Scientist: A lone tyrosine sits among the strands, helices and loops of this site on a Treponema two-component transcriptional regulator of the LuxR family.

The target's sequence is: MLPDLVISDLNFSGDDAGFDFIAKLHSLYPELKIIVYSMFFSAGMVQTAIQNGAAGYISKNAPSDELIECMENAFSGKTFVQKELRENLVKFNSFTDALTQREKQVMALILQNFSNMQIAEKLQIRQRAVENYISSIYEKTGINDKKEFISQFGK

The starting minibinder is: MSLREQLEKAVEAMKKELKEAEEEGNEEERIVQIYVYAEEIDGKPKLVVEARTKSGRDKRIVIN

Co-folded model of the target and the binder:
């Protein structure tokens, strides 16, 4: 007996339409295994997808064996990230270890180069609250420049 | 047939469809989701791959 699985592109109508789709599906169908299959990946995108309920994240250019492994792990209830992306994700998580869940969401959007206004809109909070989260992130991580964050973790 | 063997065939079918859609360059025919599920066919569970285009069209492939 095989669980249901979907492999989804993130970029079918805009930057964040795929992330919202993942969250919606996961909320409606918690047993559904969702694998992101994308040409674009950064530690922030991978982290956002996993937080929204993705079981895996893999490149469209990945070898077939890696996609098969991803699907097998998803059916076993395990999260799978393409091997080439794992070191970046480990570095991102280690760097952000002190951050709250909300702060990680804000940081993931910073790494996608969204403005504070866009982040506020996406998270349904005031722009002032976004500024406060960003300030807290900078204080906790020791990096106080958005360009430095993107340069270090944005790719 | 084992789960691994079924998945190998499913991935081969999926990558063929993705490649063909990308080569056509038609945004409406770009595949945006692929569903993989089991369905009973002739009394046997078989893996089914459904490729969904941006326009909402489905192409259904049964893995034998």
């Amino acid at each position: 007996m095989l669980p249901d699985l979907v492999i989804s592109d993130l970029n079918f109508s805009g930057d964040d339409a795929g992330f919202d789709f993942i969250a919606k599906l996961h909320s409606l169908y918690p047993e559904l295994k969702i694998i992101v299959y994308s040409m674009f990946f950064s530690a922030g995108m991978v982290q956002t997808a996993i937080q929204n309920g993705a079981a895996g994240y893999i490149s469209k250019n990945a070898p077939s064996d890696e996609l098969i492994e991803c699907m097998e792990n998803a059916f076993s209830g395990k999260t799978f990230v393409q091997k080439e992306l794992r070191e970046n994700l480990v570095k991102f998580n280690s760097f952000t270890d002190a951050l709250t869940q909300r702060e990680k969401q804000v940081m993931a959007l910073i790494l996608q180069n969204f403005s504070n206004m866009q982040i506020a809109e996406k998270l349904q909070i005031r722009q002032r609250a976004v500024e406060n989260y960003i300030s807290s992130i900078y204080e906790k991580t020791g990096i106080n420049d958005k360009k430095e964050f993107i340069s270090q973790f944005g790719k | 047939m084992s789960l691994r063997e079924q998945l190998e065939k499913a991935v081969e079918a999926m990558k063929k469809e993705l490649k063909e859609a990308e080569e056509e360059g038609n945004e409406e025919e770009r595949i945006v989701q692929i569903y993989v599920y089991a369905e009973e066919i002739d009394g046997k569970p078989k893996l089914v791959v459904e490729a969904r285009t941006k326009s909402g069209r489905d192409k259904r492939i049964v893995i034998n």

Colleague: The complexes are computer models, and every binding outcome is predicted from them rather than measured. The binder lays its first helix against that tyrosine, Y37, and a target helix, while its first strand pairs with a target strand. Each step is compared with the template, the best design so far.

Scientist: Suppose the binder carries L3Y. Does it become a poorer binder?

Colleague: No, it is predicted to bind about as well, and the template stays. Near the start of the first helix, leucine touches target L2, whereas tyrosine reaches target F75. Binder L7 loses F75, and binder R4 loses its salt bridge to target D65, so gains and losses may cancel.

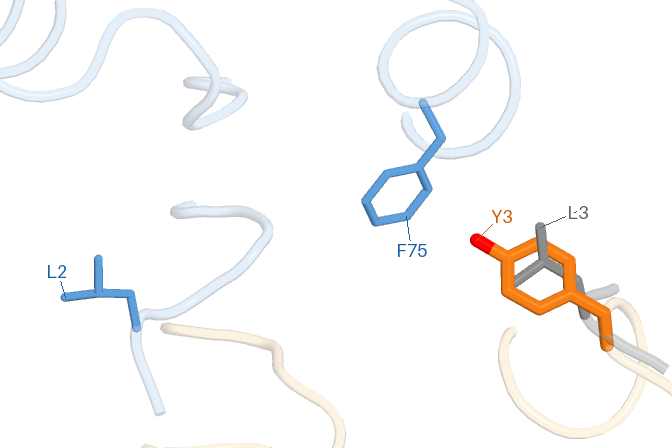
L3Y, with the old side chain gray, the new one orange, and target L2 and F75 blue. Throughout, dashed lines are the polar contacts of just the one model drawn; some don't hold up in repeat predictions, and the text doesn't count them.

Scientist: Tell me what V11R does to affinity for the target.

Colleague: It sharply lowers predicted affinity. This helix valine nestles against target S64, L67 and I68. The arginine variant cannot be placed reliably, so its contacts are unknown, but a long, charged side chain probably suits this largely nonpolar patch badly.

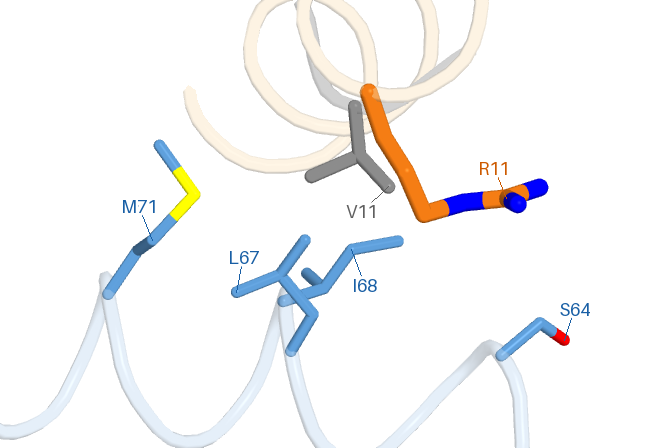
V11R beside target S64, L67, I68 and M71.

Scientist: Does the L7Y variant still hold onto the target as well as before?

Colleague: No, it is predicted to hold on less well. Leucine lies between the two helices, against target M71 and F75. Tyrosine keeps both and adds E72, but binder R4 loses target D65 and binder Q33 loses target V6. The ring may be too bulky to fit without disturbing other contacts.

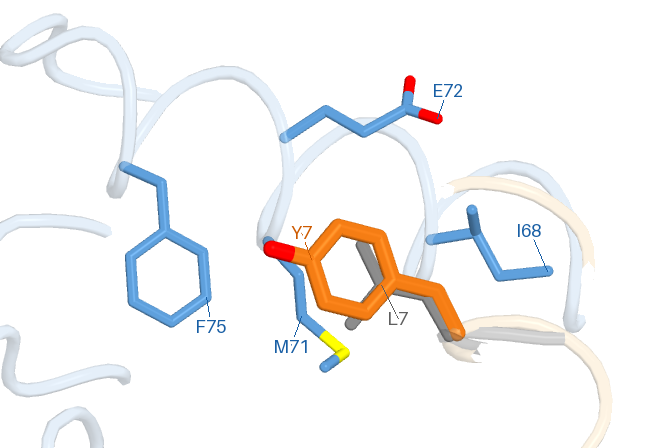
L7Y with target I68, M71, E72 and F75.

Scientist: Suppose V32I is present. Is this a poorer binder?

Colleague: No, the prediction is about as good as before, and valine stays. Both strand residues hydrogen-bond to target D9 through the backbone and rest against target F12. Some contacts shift elsewhere, but these similar, branched side chains appear to do the same job.

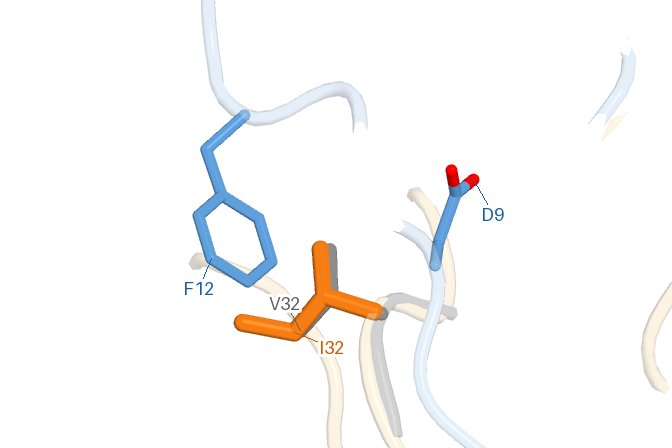
V32I beside target D9 and F12.

Scientist: What does M14L+V36N do to affinity?

Colleague: It greatly lowers computed affinity, leaving no dependable model of the complex. In the template, helix residue M14 touches target I7, Y37 and L67, while strand residue V36 pairs with target L5 and contacts L5 and M71. Shortening one or making the other polar could spoil this hydrophobic packing, and the step cannot separate them.

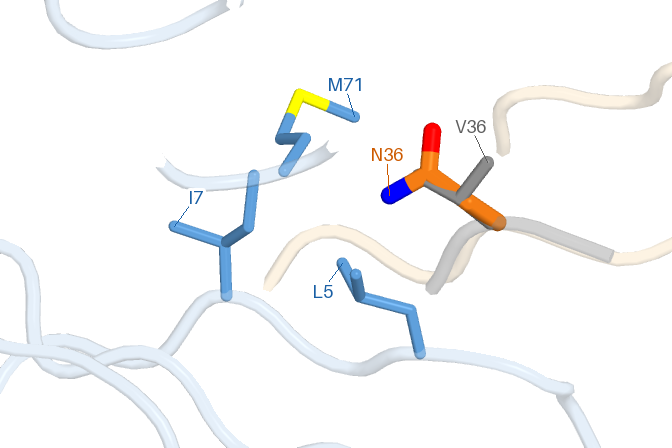
V36N with target L5, I7 and M71.

Scientist: Does the R4M variant hold on as well as the template?

Colleague: No, its predicted hold is far weaker, and how it would sit is uncertain. From the helix, arginine forms salt bridges with target D65 and E72 and leans on I68. Methionine offers nonpolar length without charge, which suggests that the charge matters beside these acids.

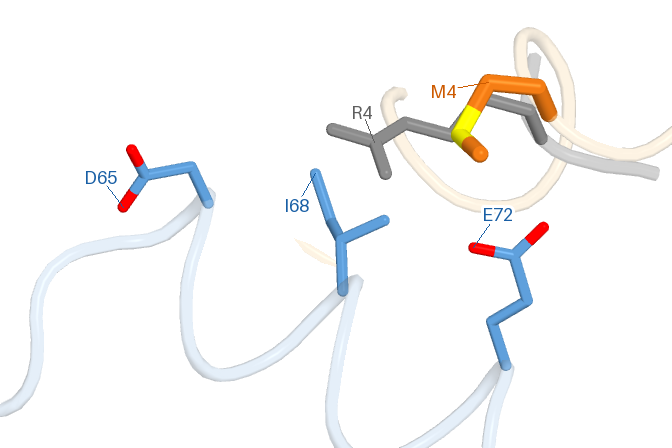
R4M near target D65, I68 and E72.

Scientist: Suppose the substitution is K15R. Does binding suffer?

Colleague: No, modelled binding is about the same, so lysine stays. Both helix residues hydrogen-bond to the backbone of target A62. Arginine's broader tip also bonds to target Y37 and S64, while binder L7 loses target F75. Extra hydrogen bonds may earn little when they replace bonds to water.

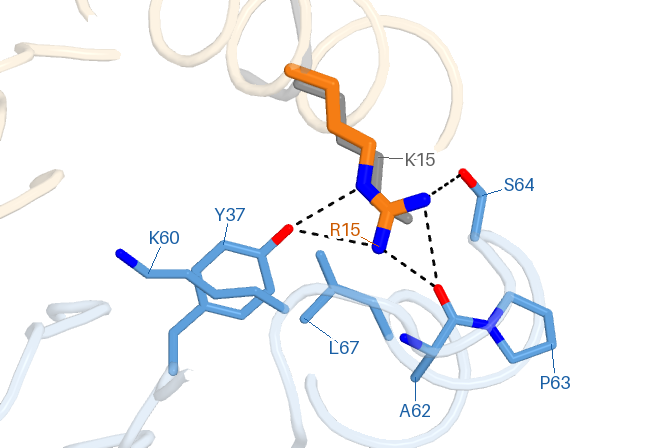
K15R among target Y37, K60, A62, P63, S64 and L67.

Scientist: Tell me what L18M+D58R does to affinity.

Colleague: It raises predicted affinity, and the pair enters the template. Methionine lies on target Y37 from the helix, as leucine does. Position 58, on the third strand, makes no lasting target contact either way, and binder K15 loses its bond to target A62. The contacts don't explain the gain, and neither substitution can be credited alone.

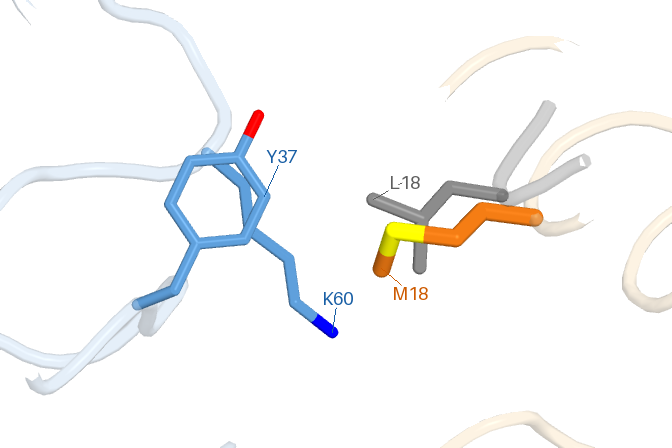
L18M beside target Y37 and K60.

Scientist: Does the R4K+M18Q variant hold on as well as this new template?

Colleague: No, it is expected to hold on less well. Lysine only grazes target E72, where arginine bridges to both D65 and E72, and glutamine gives up methionine's contact with target Y37. Shorter reach at position 4 or added polarity at 18 could be responsible, despite a new hydrogen bond from binder Q33 to target S8.

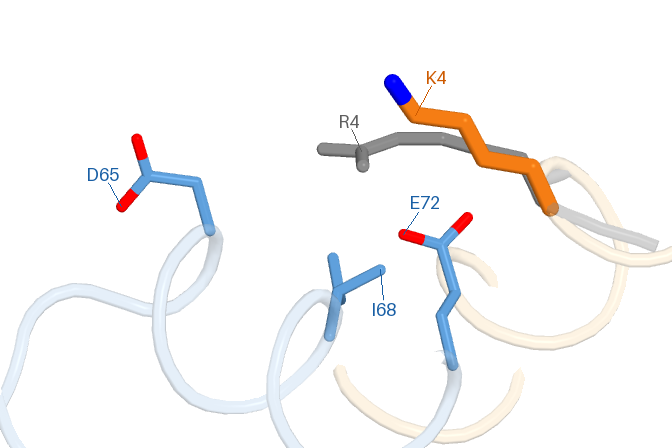
R4K with target D65, I68 and E72.

Scientist: Suppose E39D is present. Is the binder any poorer?

Colleague: No, it is predicted to do about as well, and glutamate stays. Neither acid engages the target consistently from this spot on the first strand, so shortening the side chain plausibly changes little.

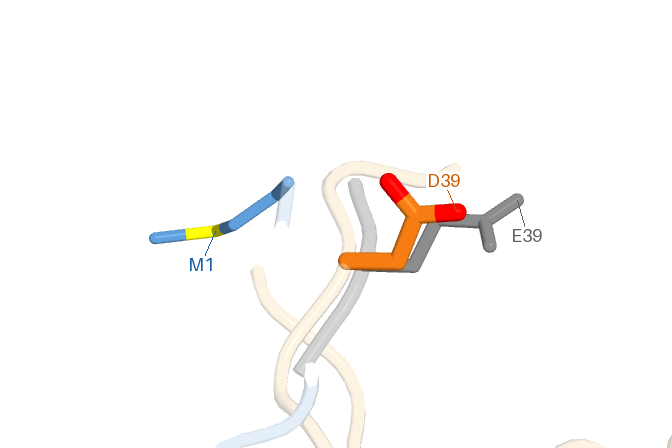
E39D with target M1.

Scientist: What does Y35Q do to affinity?

Colleague: It lowers modelled affinity. The tyrosine on the binder's strand covers target P3 and V6, whereas glutamine merely brushes D4, L5 and V6. Binder Q33 also slips off target S8 and F21. The broad ring seems to supply a packing surface that a flexible amide lacks.

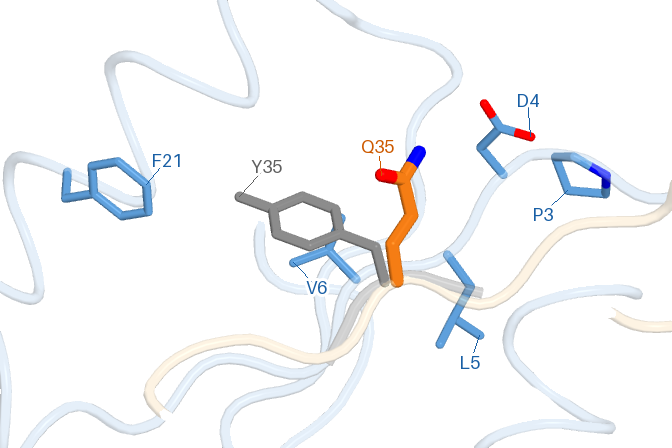
Y35Q with target P3, D4, L5, V6 and F21.

Scientist: Does R4K+K15R still hold onto the target as well?

Colleague: No, its predicted hold is weaker. Arginine at 15 keeps the hydrogen bond to target S64 and adds others to Y37 and the backbone of K60 and A62. Lysine at 4 again forfeits the salt bridges, and binder M14 leaves target I7. Since K15R alone is neutral on the earlier template, R4K is the likelier cause: positive charge alone may not replace arginine's reach and shape.

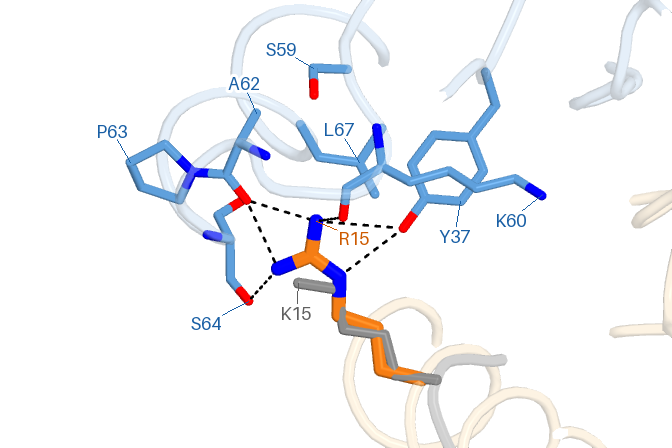
K15R among target Y37, S59, K60, A62, P63, S64 and L67.

Scientist: Suppose the binder carries R4I+Q33M. Does it bind more poorly?

Colleague: Yes, far more poorly in the prediction, with no trustworthy arrangement to inspect. Isoleucine cannot form arginine's salt bridges, and methionine replaces a strand glutamine lying against target V6, S8 and F21. The result echoes R4M, but Q33M's share is unknown.

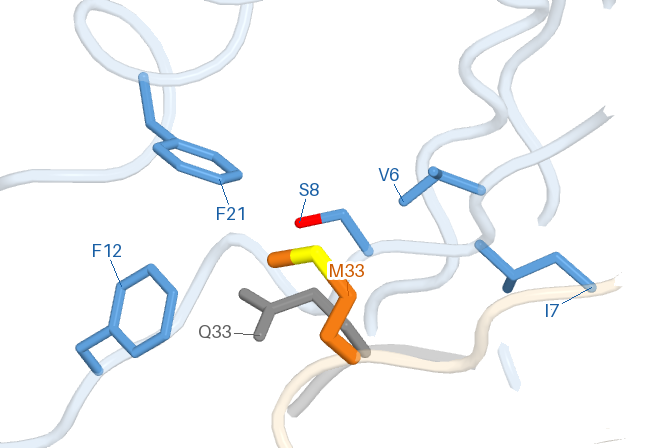
Q33M with target V6, I7, S8, F12 and F21.

Scientist: Tell me what V11W does to affinity.

Colleague: It lowers predicted affinity. Tryptophan keeps target L67, trades I68 for Y37 and hydrogen-bonds to S64. Meanwhile binder M14 loses target Y37 and L67, and binder K15 loses target S64. The large ring appears to win its contacts by crowding out its helix neighbours.

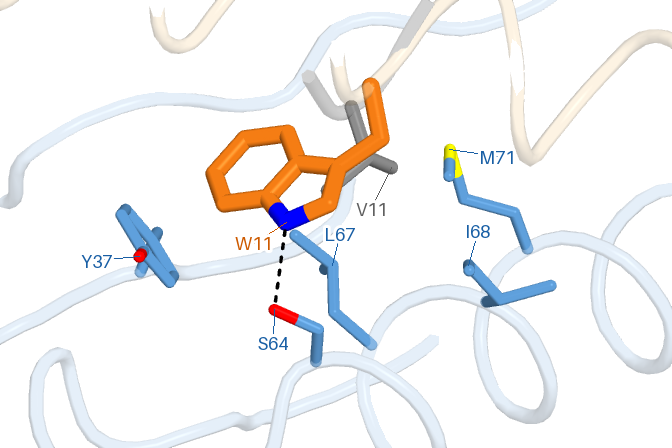
V11W among target Y37, S64, L67, I68 and M71.

Scientist: Does the L7I variant hold on as well as before?

Colleague: Yes, it is predicted to hold even better, and it becomes the template. Leucine here touches only target M71, while isoleucine spans I68, M71, E72 and F75. Binder L3 also gains target F75, though some contacts go, including binder R4's bridge to target D65. The two side chains are the same size, so branching nearer the backbone probably fits this helix face better.

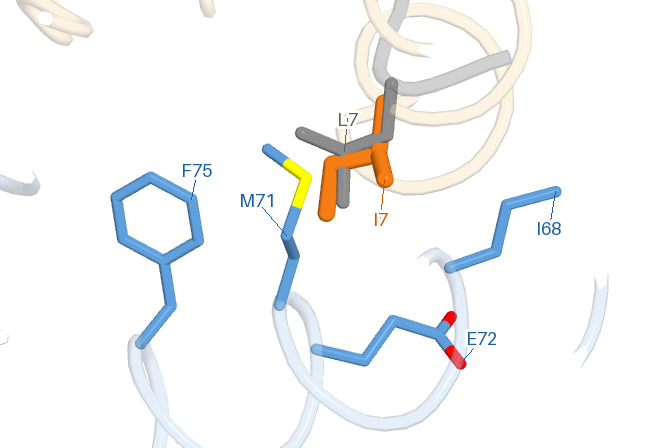
L7I with target I68, M71, E72 and F75.

Scientist: Suppose L3A+I7L is present. Is this a poorer binder?

Colleague: Yes, the models predict a poorer one. Alanine no longer reaches target F75, and leucine keeps target I68 and M71 but drops E72 and F75. Reversing the previous step probably costs something, so the price of alanine itself is unclear.

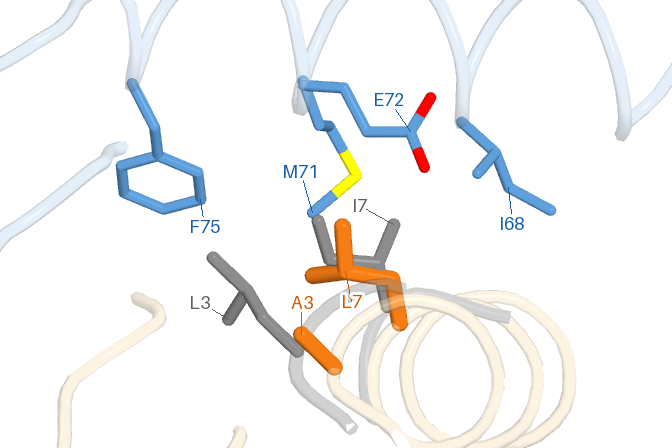
L3A+I7L with target I68, M71, E72 and F75.

Scientist: What does V32Y do to affinity?

Colleague: It lowers computed affinity. Tyrosine retains the backbone bond to target D9 and the contact with F12, so the local contacts offer no explanation. Farther off, binder L3 loses target F75 and binder A38 loses target D4, while binder M14 regains target I7. Perhaps the larger ring shifts how the binder sits.

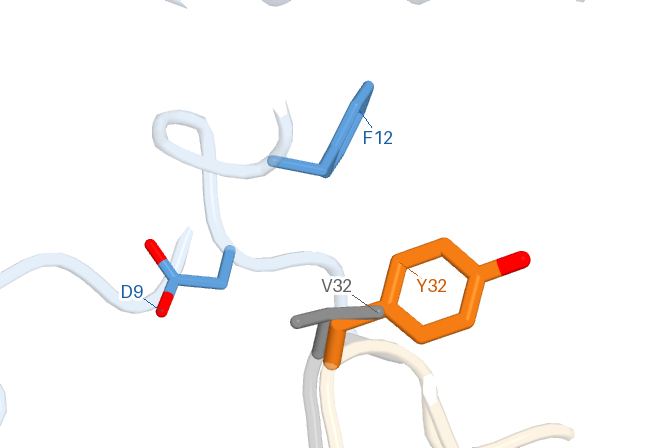
V32Y beside target D9 and F12.

Scientist: Does the E39F variant still hold onto the target as well?

Colleague: Yes, its predicted hold is even better, and it becomes the template. Glutamate only skims target M1, and phenylalanine has no consistent target partner. Binder M14 regains target I7, and binder Q33 gains a hydrogen bond to target S8 while losing F21. Any benefit seems indirect, and these contacts don't establish its cause.

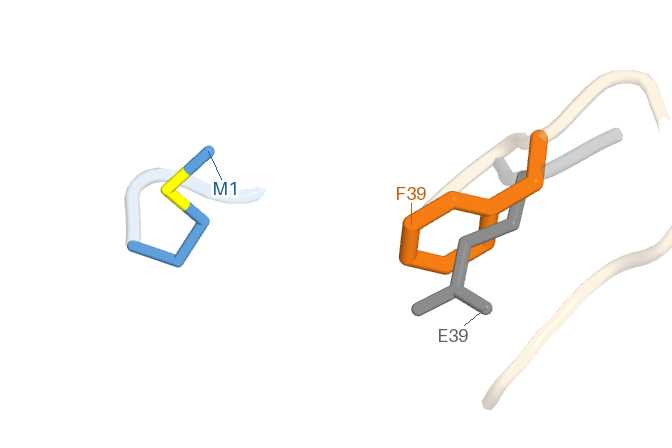
E39F with target M1.

Scientist: Which design comes out best overall?

Colleague: The one carrying L7I+L18M+E39F+D58R. It is predicted to bind far better than the start, with a confidently modelled interface.

Its sequence is: MSLREQIEKAVEAMKKEMKEAEEEGNEEERIVQIYVYAFEIDGKPKLVVEARTKSGRRKRIVIN

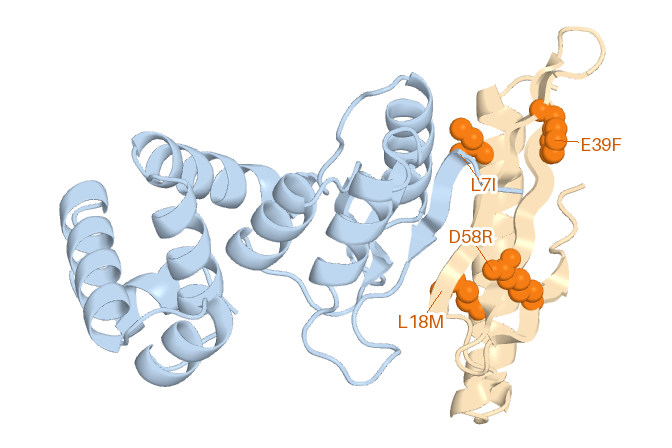
The whole final complex, with the target pale blue, the binder pale orange, and side chains that differ from the start as orange spheres.

Scientist: So what does this target want from a binder?

Colleague: The predictions favor a paired strand beside a closely fitted helix. Binder V32, I34 and V36 make backbone hydrogen bonds along the target from D4 to D9. On that strand, position 32 suits valine or isoleucine, and 35 prefers tyrosine to glutamine over target P3 and V6.

On the binder's helix, they favor arginine at 4 facing target E72, isoleucine at 7 against target I68, M71 and F75, and compact valine at 11 against target L67 and I68. Methionines at 14 and 18 meet target Y37, although neither is varied alone, and 15 accepts lysine or arginine. Phenylalanine at 39 helps for unclear reasons, while arginine at 58 is supported only together with methionine at 18.

The predictions argue against replacing arginine at 4, putting arginine at 11, or adding large rings at 7, 11 or 32. A side chain that touches more of the target can still lower predicted binding, so each substitution is best judged together with what the rest of the interface loses.